# Designing a Minibinder Against an SbtR-like C-terminal Domain

What surface does the binder cover? The target is a bacterial SbtR-like C-terminal domain-containing protein, and the site is mostly helical. One part is greasy, with L27, F28, A31, L34, A35, F51 and V55. Around it lie the basic residues R7, R11 and R32, the acidic residues E15 and D39, and loop residues M1 and M17. The binder is an 88-residue minibinder that meets this surface mainly through its helices 2 and 3.

Every structure and every outcome described here is computed; none has been measured.

Target sequence: MRAAGTRLLTRAQAEGMARTDIDGTDLFALARSLAWLSDQPSLAPRADHLFDVVVSAIVTSAGSRDVERAP

Starting design: MEELEEFLEKVIESSEDDEELKAGYLIFRILKKIVEEAGGKKSSERAEKYKEFLEEAMEAFAEFIKKRLGPGKAEEFVEKIKKFLSEL

In the starting model, helix 2 lays L26, I27 and I30 over the greasy patch, while helix 3 sets F53 and E56 near R11.

## Step 1: E20Q, R29Q, Y50W

What if two charged residues on helix 2 become neutral glutamines, and the helix 3 tyrosine becomes a larger tryptophan?

The result is a poorer predicted binder, so the starting design remains the best design so far. Originally E20 forms a salt bridge with the target's R32, R29 lies against F51, and Y50 covers M17. With all three substitutions, the model no longer places the binder with confidence, so no new contacts can be read. Losing the charge that pairs with R32 may contribute, but the three changes cannot be separated.

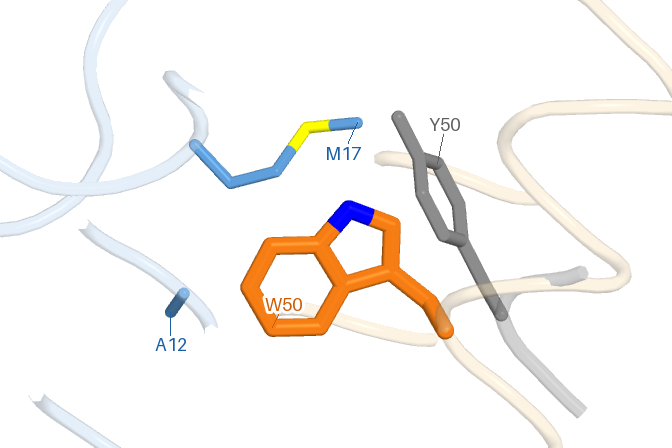
Close-up of Y50W near the target's A12 and M17, with the old side chain in gray, the new one in orange and the target's residues in blue. Only one of the repeated predictions is pictured each time, with dashes for its possible hydrogen bonds; only those that persist from model to model count as bonds in the text.

## Step 2: I27M, I34V, F53Y

Can three buried positions of the starting design take close relatives of their side chains?

The modelled interface stays about level, and the substitutions are not kept. On helix 2, M27 still touches the target's L27 and F28 but exchanges A31 for G5, while V34 keeps I58 and V59 and swaps M17 for V55. On helix 3, Y53 holds L8 and R11 but loses A12. Similar size and greasiness probably explain the small effect.

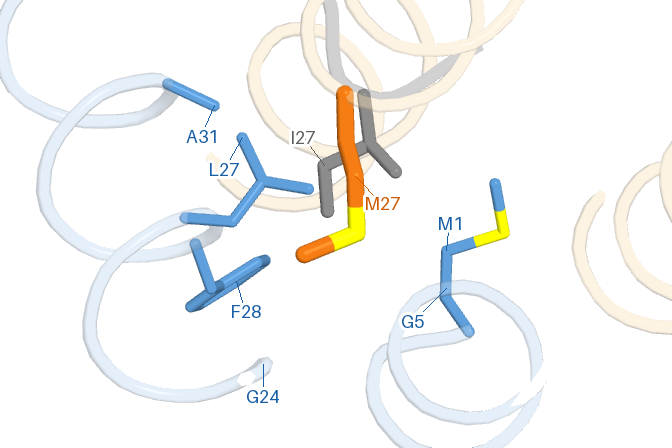
Close-up of I27M among the target's M1, G5, G24, L27, F28 and A31.

## Step 3: E19S, E56K, F64I

What if the starting design loses one acid on helix 2, has another reversed to a base on helix 3, and trades a phenylalanine near the end of helix 3 for isoleucine?

This combination is computed to be unfavorable, and the starting design still stands. E19 had paired with R32, E56 with R7 and R11, and F64 had rested on M1. Afterwards there is no trustworthy placement to inspect. Putting a lysine where two arginines wait is a likely source of repulsion, though the other two changes may share the blame.

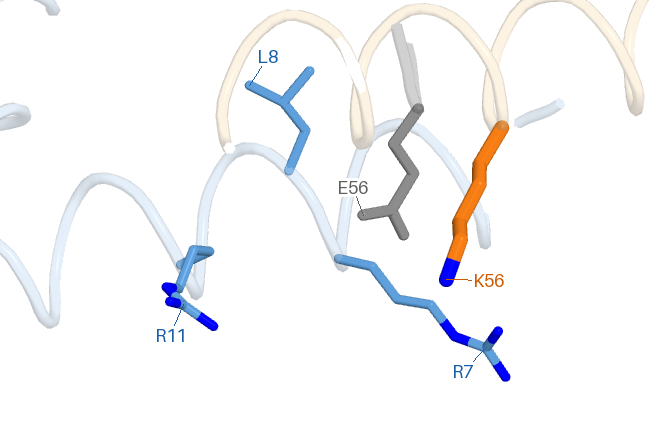
Close-up of E56K beside the target's R7, L8 and R11.

## Step 4: A23T, G40R, F53D

What if helix 2 gains a threonine at 23 and an arginine at 40, while the phenylalanine at 53 on helix 3 becomes an acid?

The modelled interface improves, and this becomes the best design so far. D53 gives up A12 but forms salt bridges with R7 and R11, where F53 had only packed against L8, R11 and A12. T23 makes firmer contact with F28, A31 and R32 than alanine did, and position 40 has no steady contact either way. The binder also shifts on the target, so the gain belongs to the set; an acid between two arginines is a plausible part of it.

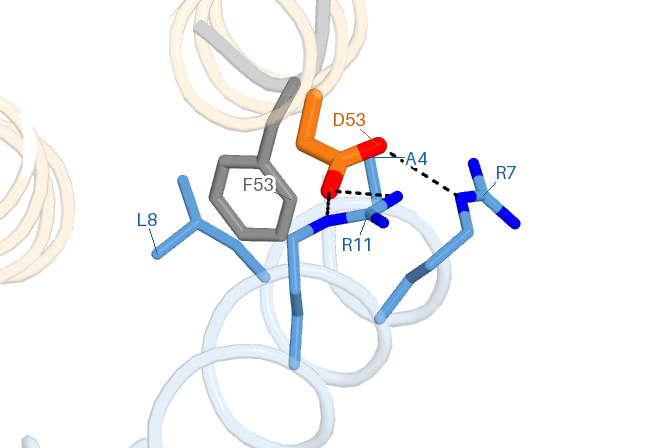
Close-up of F53D, with the old binder laid onto the new pose, near the target's A4, R7, L8 and R11.

## Step 5: K42V

Does the loop lysine at 42 need its charge?

By prediction, hardly: the substitution comes out roughly even and is not carried forward. Both K42 and V42 lie against the target's M17, and the neighboring K41 now reaches M17 too. Since M17 is nonpolar, either side chain's carbon portion can plausibly serve there.

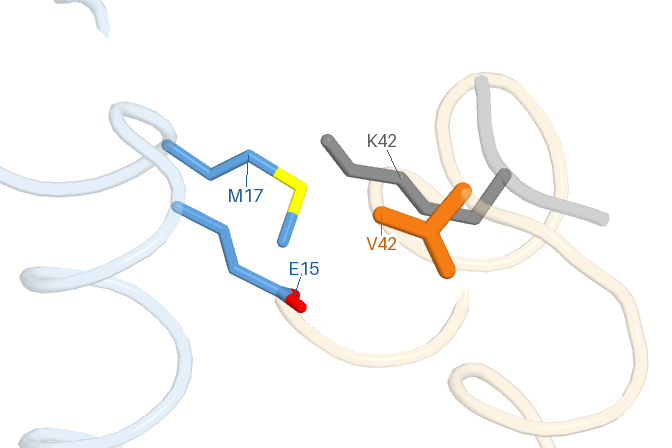
Close-up of K42V near the target's E15 and M17.

## Step 6: K22A, K33E, Y50D

What if helix 2 loses the lysine at 22 and reverses the charge at 33, while helix 3 swaps its tyrosine at 50 for an acid?

It makes a poorer predicted binder, and the step 4 design stays in place. K22 had paired with D39 and hydrogen-bonded to S38; A22 only grazes A35. Y50 had spread over L8, R11, A12, E15 and M17, whereas D50 keeps L8 and a salt bridge with R11. Position 33 still touches V55. The small acid cannot replace the ring's broad coverage, which may matter alongside the lost lysine.

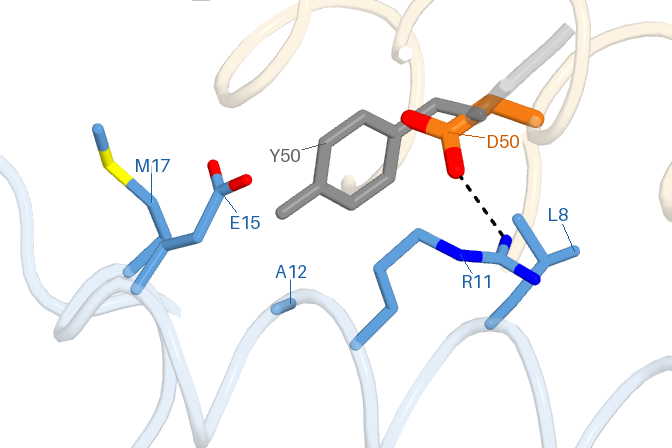
Close-up of Y50D among the target's L8, R11, A12, E15 and M17.

## Step 7: K22R, T23S, I30P

Can helix 2 accept a different base at 22, a smaller alcohol at 23 and a proline at 30?

The modelled interface deteriorates badly, so nothing is kept. R22 preserves the salt bridge with D39 and bonds to the backbone of A35, but loses the bond to S38. S23 retains only F28 from the threonine's contacts, and P30 exchanges L27 and F51 for V55. Proline generally disrupts the middle of a helix, making I30P the likeliest culprit, though not an isolated one.

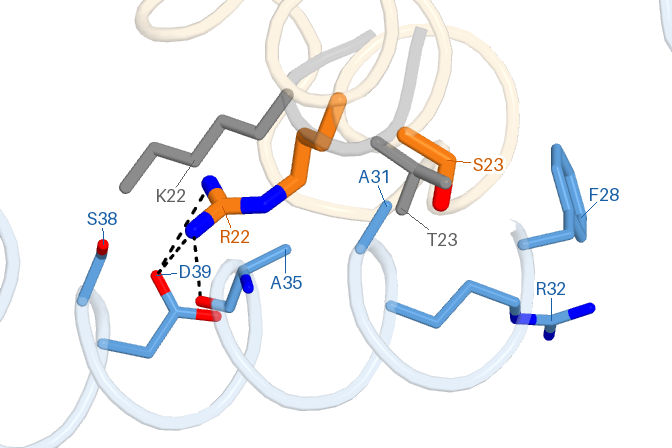
Close-up of K22R and T23S near the target's F28, A31, R32, A35, S38 and D39.

## Step 8: F28A, E37R, F61N

What if two phenylalanines, one on each binding helix, are cut down while the acid at 37 on helix 2 becomes a base?

The trio is computed to be unfavorable, leaving the best design so far unchanged. The binder's F28 had only brushed M1, and A28 has no steady contact. R37 moves from M17 to V59, while N61 still meets M1. Elsewhere, I27 loses the target's L27, and both K42 and Y50 lose M17. These scattered losses do not identify one cause.

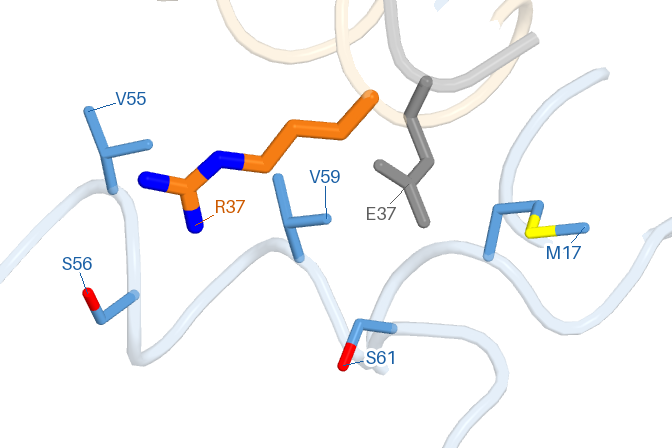
Close-up of E37R near the target's M17, V55, S56, V59 and S61.

## Step 9: T23W, F28N, A57I

Is there room for more bulk at 23 on helix 2 and 57 on helix 3, with a polar asparagine at 28?

The prediction falls sharply, and the substitutions are dropped. W23 keeps the threonine's contacts with F28, A31 and R32 and adds a bond to the backbone of F28. I57 reaches M1 and G5 as well as A4. Yet E19 loses its salt bridge with R32, I27 loses M1, and A38 loses M17. Extra bulk may unsettle the surrounding fit, so more contacts at the changed positions need not mean a better predicted binder.

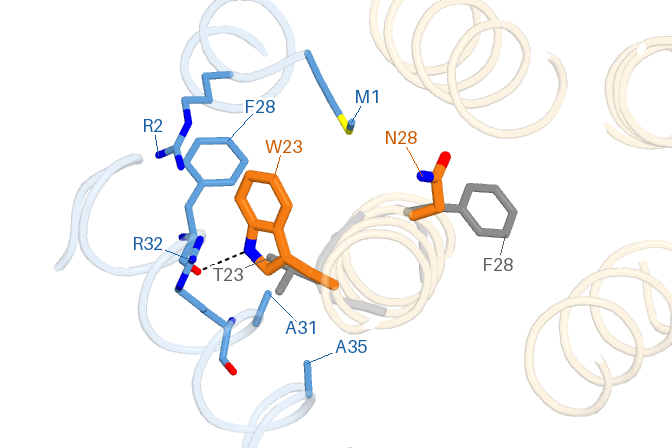
Close-up of T23W and F28N near the target's M1, R2, F28, A31, R32 and A35.

## Step 10: A38L, K42L, Y50I

Can greasy, non-aromatic side chains take over at 38 on helix 2, 42 in the loop and 50 on helix 3?

They give a poorer predicted binder, and the step 4 design holds. L38 adds A12 to its contact with M17, and L42 turns from M17 to E15. I50, however, keeps only R11 from the tyrosine's wide set of contacts. Losing the ring's reach is a reasonable explanation, although three positions changed together.

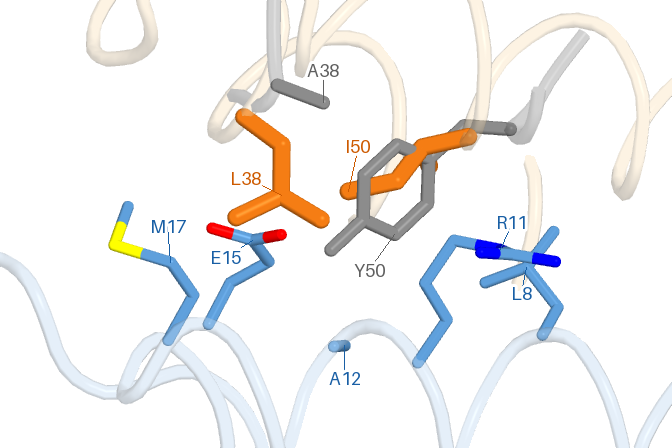
Close-up of Y50I and A38L among the target's L8, R11, A12, E15 and M17.

## Step 11: Y50Q

What does the tyrosine at 50 contribute on its own?

Changed alone to glutamine, it leaves the modelled interface worse, and the tyrosine stays. Y50 packs against L8, R11, A12, E15 and M17, with hydrogen bonds to E15 and the backbone of R11. Q50 merely skims the first four and misses M17. Here the decline does belong to position 50, presumably because glutamine lacks the broad aromatic face.

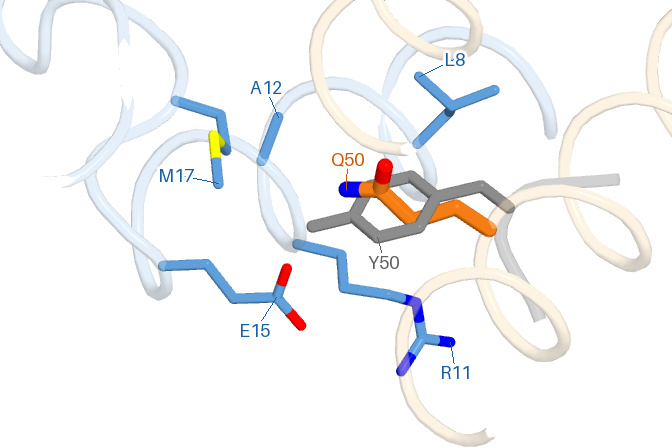
Close-up of Y50Q among the target's L8, R11, A12, E15 and M17.

## Step 12: K22Q, R46L, F61Y

What if two basic residues, on helices 2 and 3, become neutral while the phenylalanine at 61 gains a hydroxyl?

This set is computed to be unfavorable and goes no further. Q22 loses both the salt bridge with D39 and the bond to S38. L46 still touches E15 but can no longer pair with its charge, while Y61 remains on M1. Two lost charge pairs offer a sensible, if shared, explanation.

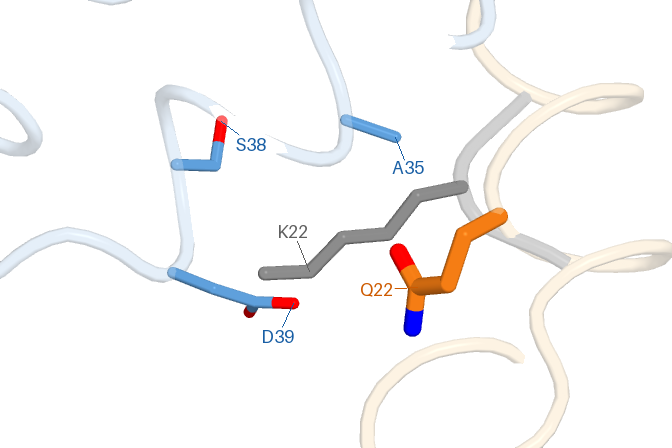
Close-up of K22Q near the target's A35, S38 and D39.

## Step 13: L26Y, Y50F, L54F

How does the step 4 design respond to a tyrosine at 26 on helix 2 and phenylalanines at 50 and 54 on helix 3?

It becomes a better predicted binder, and all three substitutions are carried forward. Y26 keeps A31, L34, A35 and F51 and adds S38. F50 gives up the tyrosine's hydrogen bonds but retains all five packing contacts, and F54 settles firmly on L8, which L54 only grazed. Larger aromatic surfaces at 26 and 54 may help, but the credit remains shared.

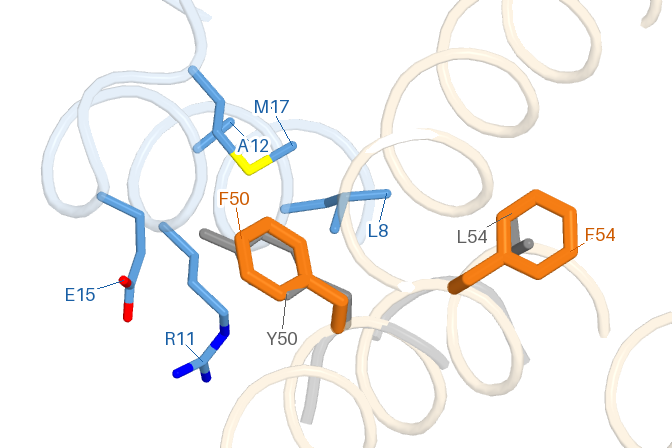
Close-up of Y50F and L54F among the target's L8, R11, A12, E15 and M17.

## Step 14: R29M, F50W, D53R

Starting from that new best, what if helix 2 loses a charge at 29, while helix 3 takes a tryptophan at 50 and a base at 53?

The modelled interface deteriorates, and the step 13 design remains. M29 keeps F51 but loses the salt bridge with D48. W50 bonds to E15 yet no longer touches M17. R53 pairs with E15 but sits close to R11, which has the same charge; that repulsion is a likely contributor.

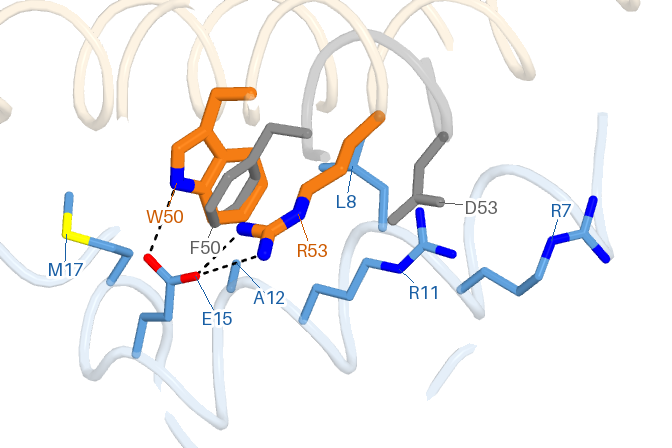
Close-up of F50W and D53R among the target's R7, L8, R11, A12, E15 and M17.

## Step 15: Y26R, E37L, D53A

What if position 26 on helix 2 becomes charged, position 37 becomes greasy, and the acid at 53 on helix 3 is trimmed to alanine?

A far poorer predicted binder results, so none of this is kept. R26 bonds to S38 but loses F51; L37 trades M17 for V59; and A53 has no charge to pair with R11. Swapping an aromatic ring for a charge on a greasy patch, and removing a useful acid, could both hurt.

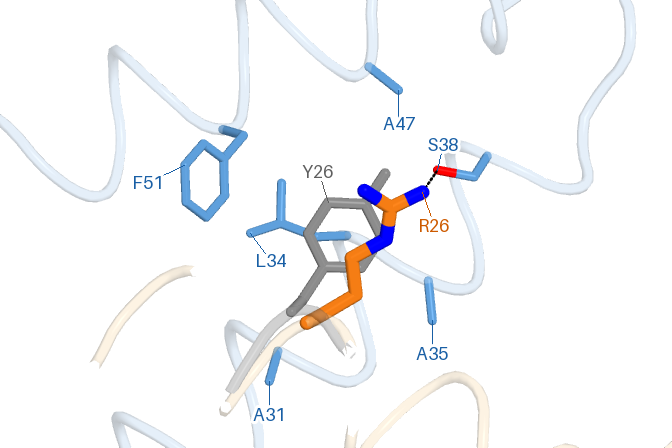
Close-up of Y26R among the target's A31, L34, A35, S38, A47 and F51.

## Step 16: E19Q

Does the acid at 19 on helix 2 matter by itself?

Its replacement is close to neutral in the prediction, and E19 is retained. The salt bridge with R32 disappears, but Q19 hydrogen-bonds to D39 and to the backbone of W36. The new polar contacts may offset the lost charge pair.

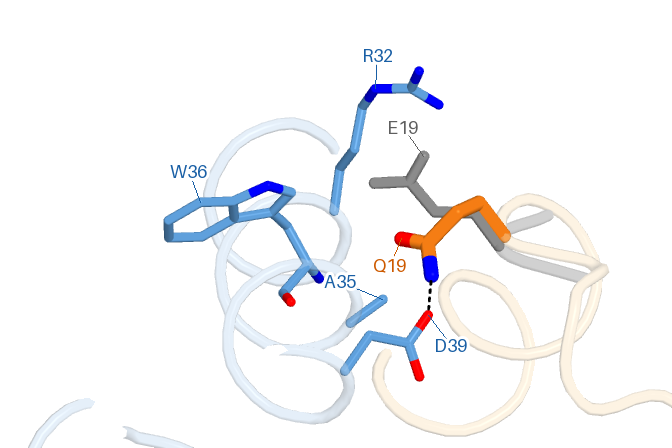
Close-up of E19Q near the target's R32, A35, W36 and D39.

## Step 17: F28I

Would isoleucine serve better than phenylalanine at 28 on helix 2?

The substitution alone is computed to be strongly favorable, and it becomes the best design so far. Its own contacts do not explain why: F28 only brushed M1, and I28 has no steady contact. Nearby, T23 gains the target's F28, E37 gains V59 and D53 gains packing on R11, but I27 loses M1 and L27, and R29 loses its salt bridge with D48. The cause stays open.

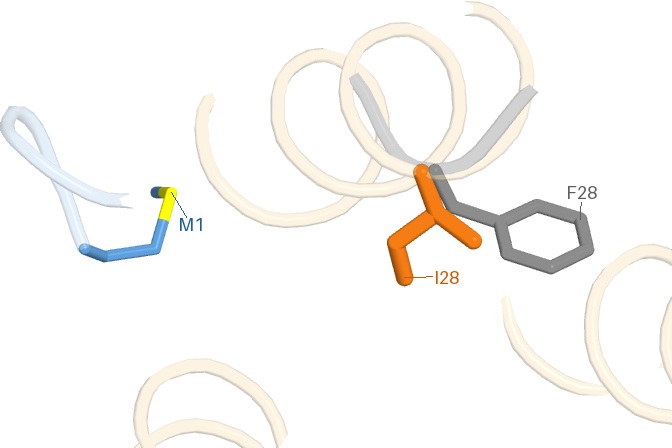
Close-up of F28I near the target's M1.

## What does this target want from a binder?

The step 17 design is the best overall, and its predicted binding is far better than the start's. It carries A23T, G40R, F53D, L26Y, Y50F, L54F and F28I.

Final design: MEELEEFLEKVIESSEDDEELKTGYYIIRILKKIVEEAGRKKSSERAEKFKEDFEEAMEAFAEFIKKRLGPGKAEEFVEKIKKFLSEL

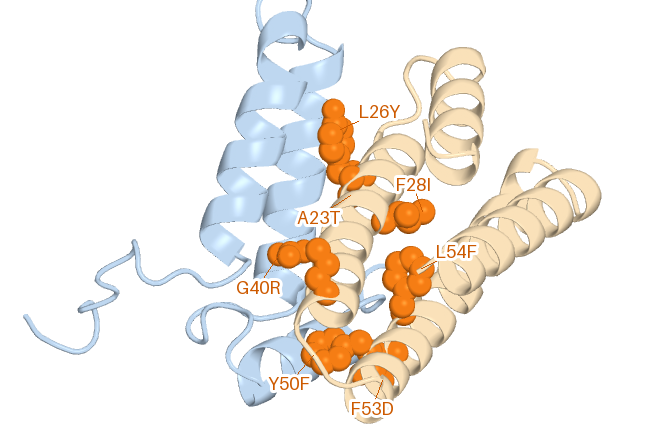
The whole final complex, with the target in pale blue, the binder in pale orange and the side chains that differ from the start as orange spheres.

The predictions favor a greasy, partly aromatic face on helix 2: Y26, I27 and I30 over the target's L27, F28, A31, L34, A35 and F51. A charge at 26 and a proline at 30 both appear in sharply worse combinations. K22 is best left as lysine facing D39, since alanine, arginine and glutamine all occur in losing sets. Threonine suits 23 better than serine or tryptophan appears to, again only from combined changes.

On helix 3, position 50 wants a tyrosine or phenylalanine ring across L8, R11, A12, E15 and M17. Glutamine fails there alone, while aspartate, isoleucine and tryptophan fail in company. Position 53 favors an acid facing R7 and R11, and E56 appears to suit the same basic pair; adding positive charge there is best avoided.

Positions 19 and 42 tolerate the single substitutions tried. Position 28 favors isoleucine, for reasons the contacts leave unexplained.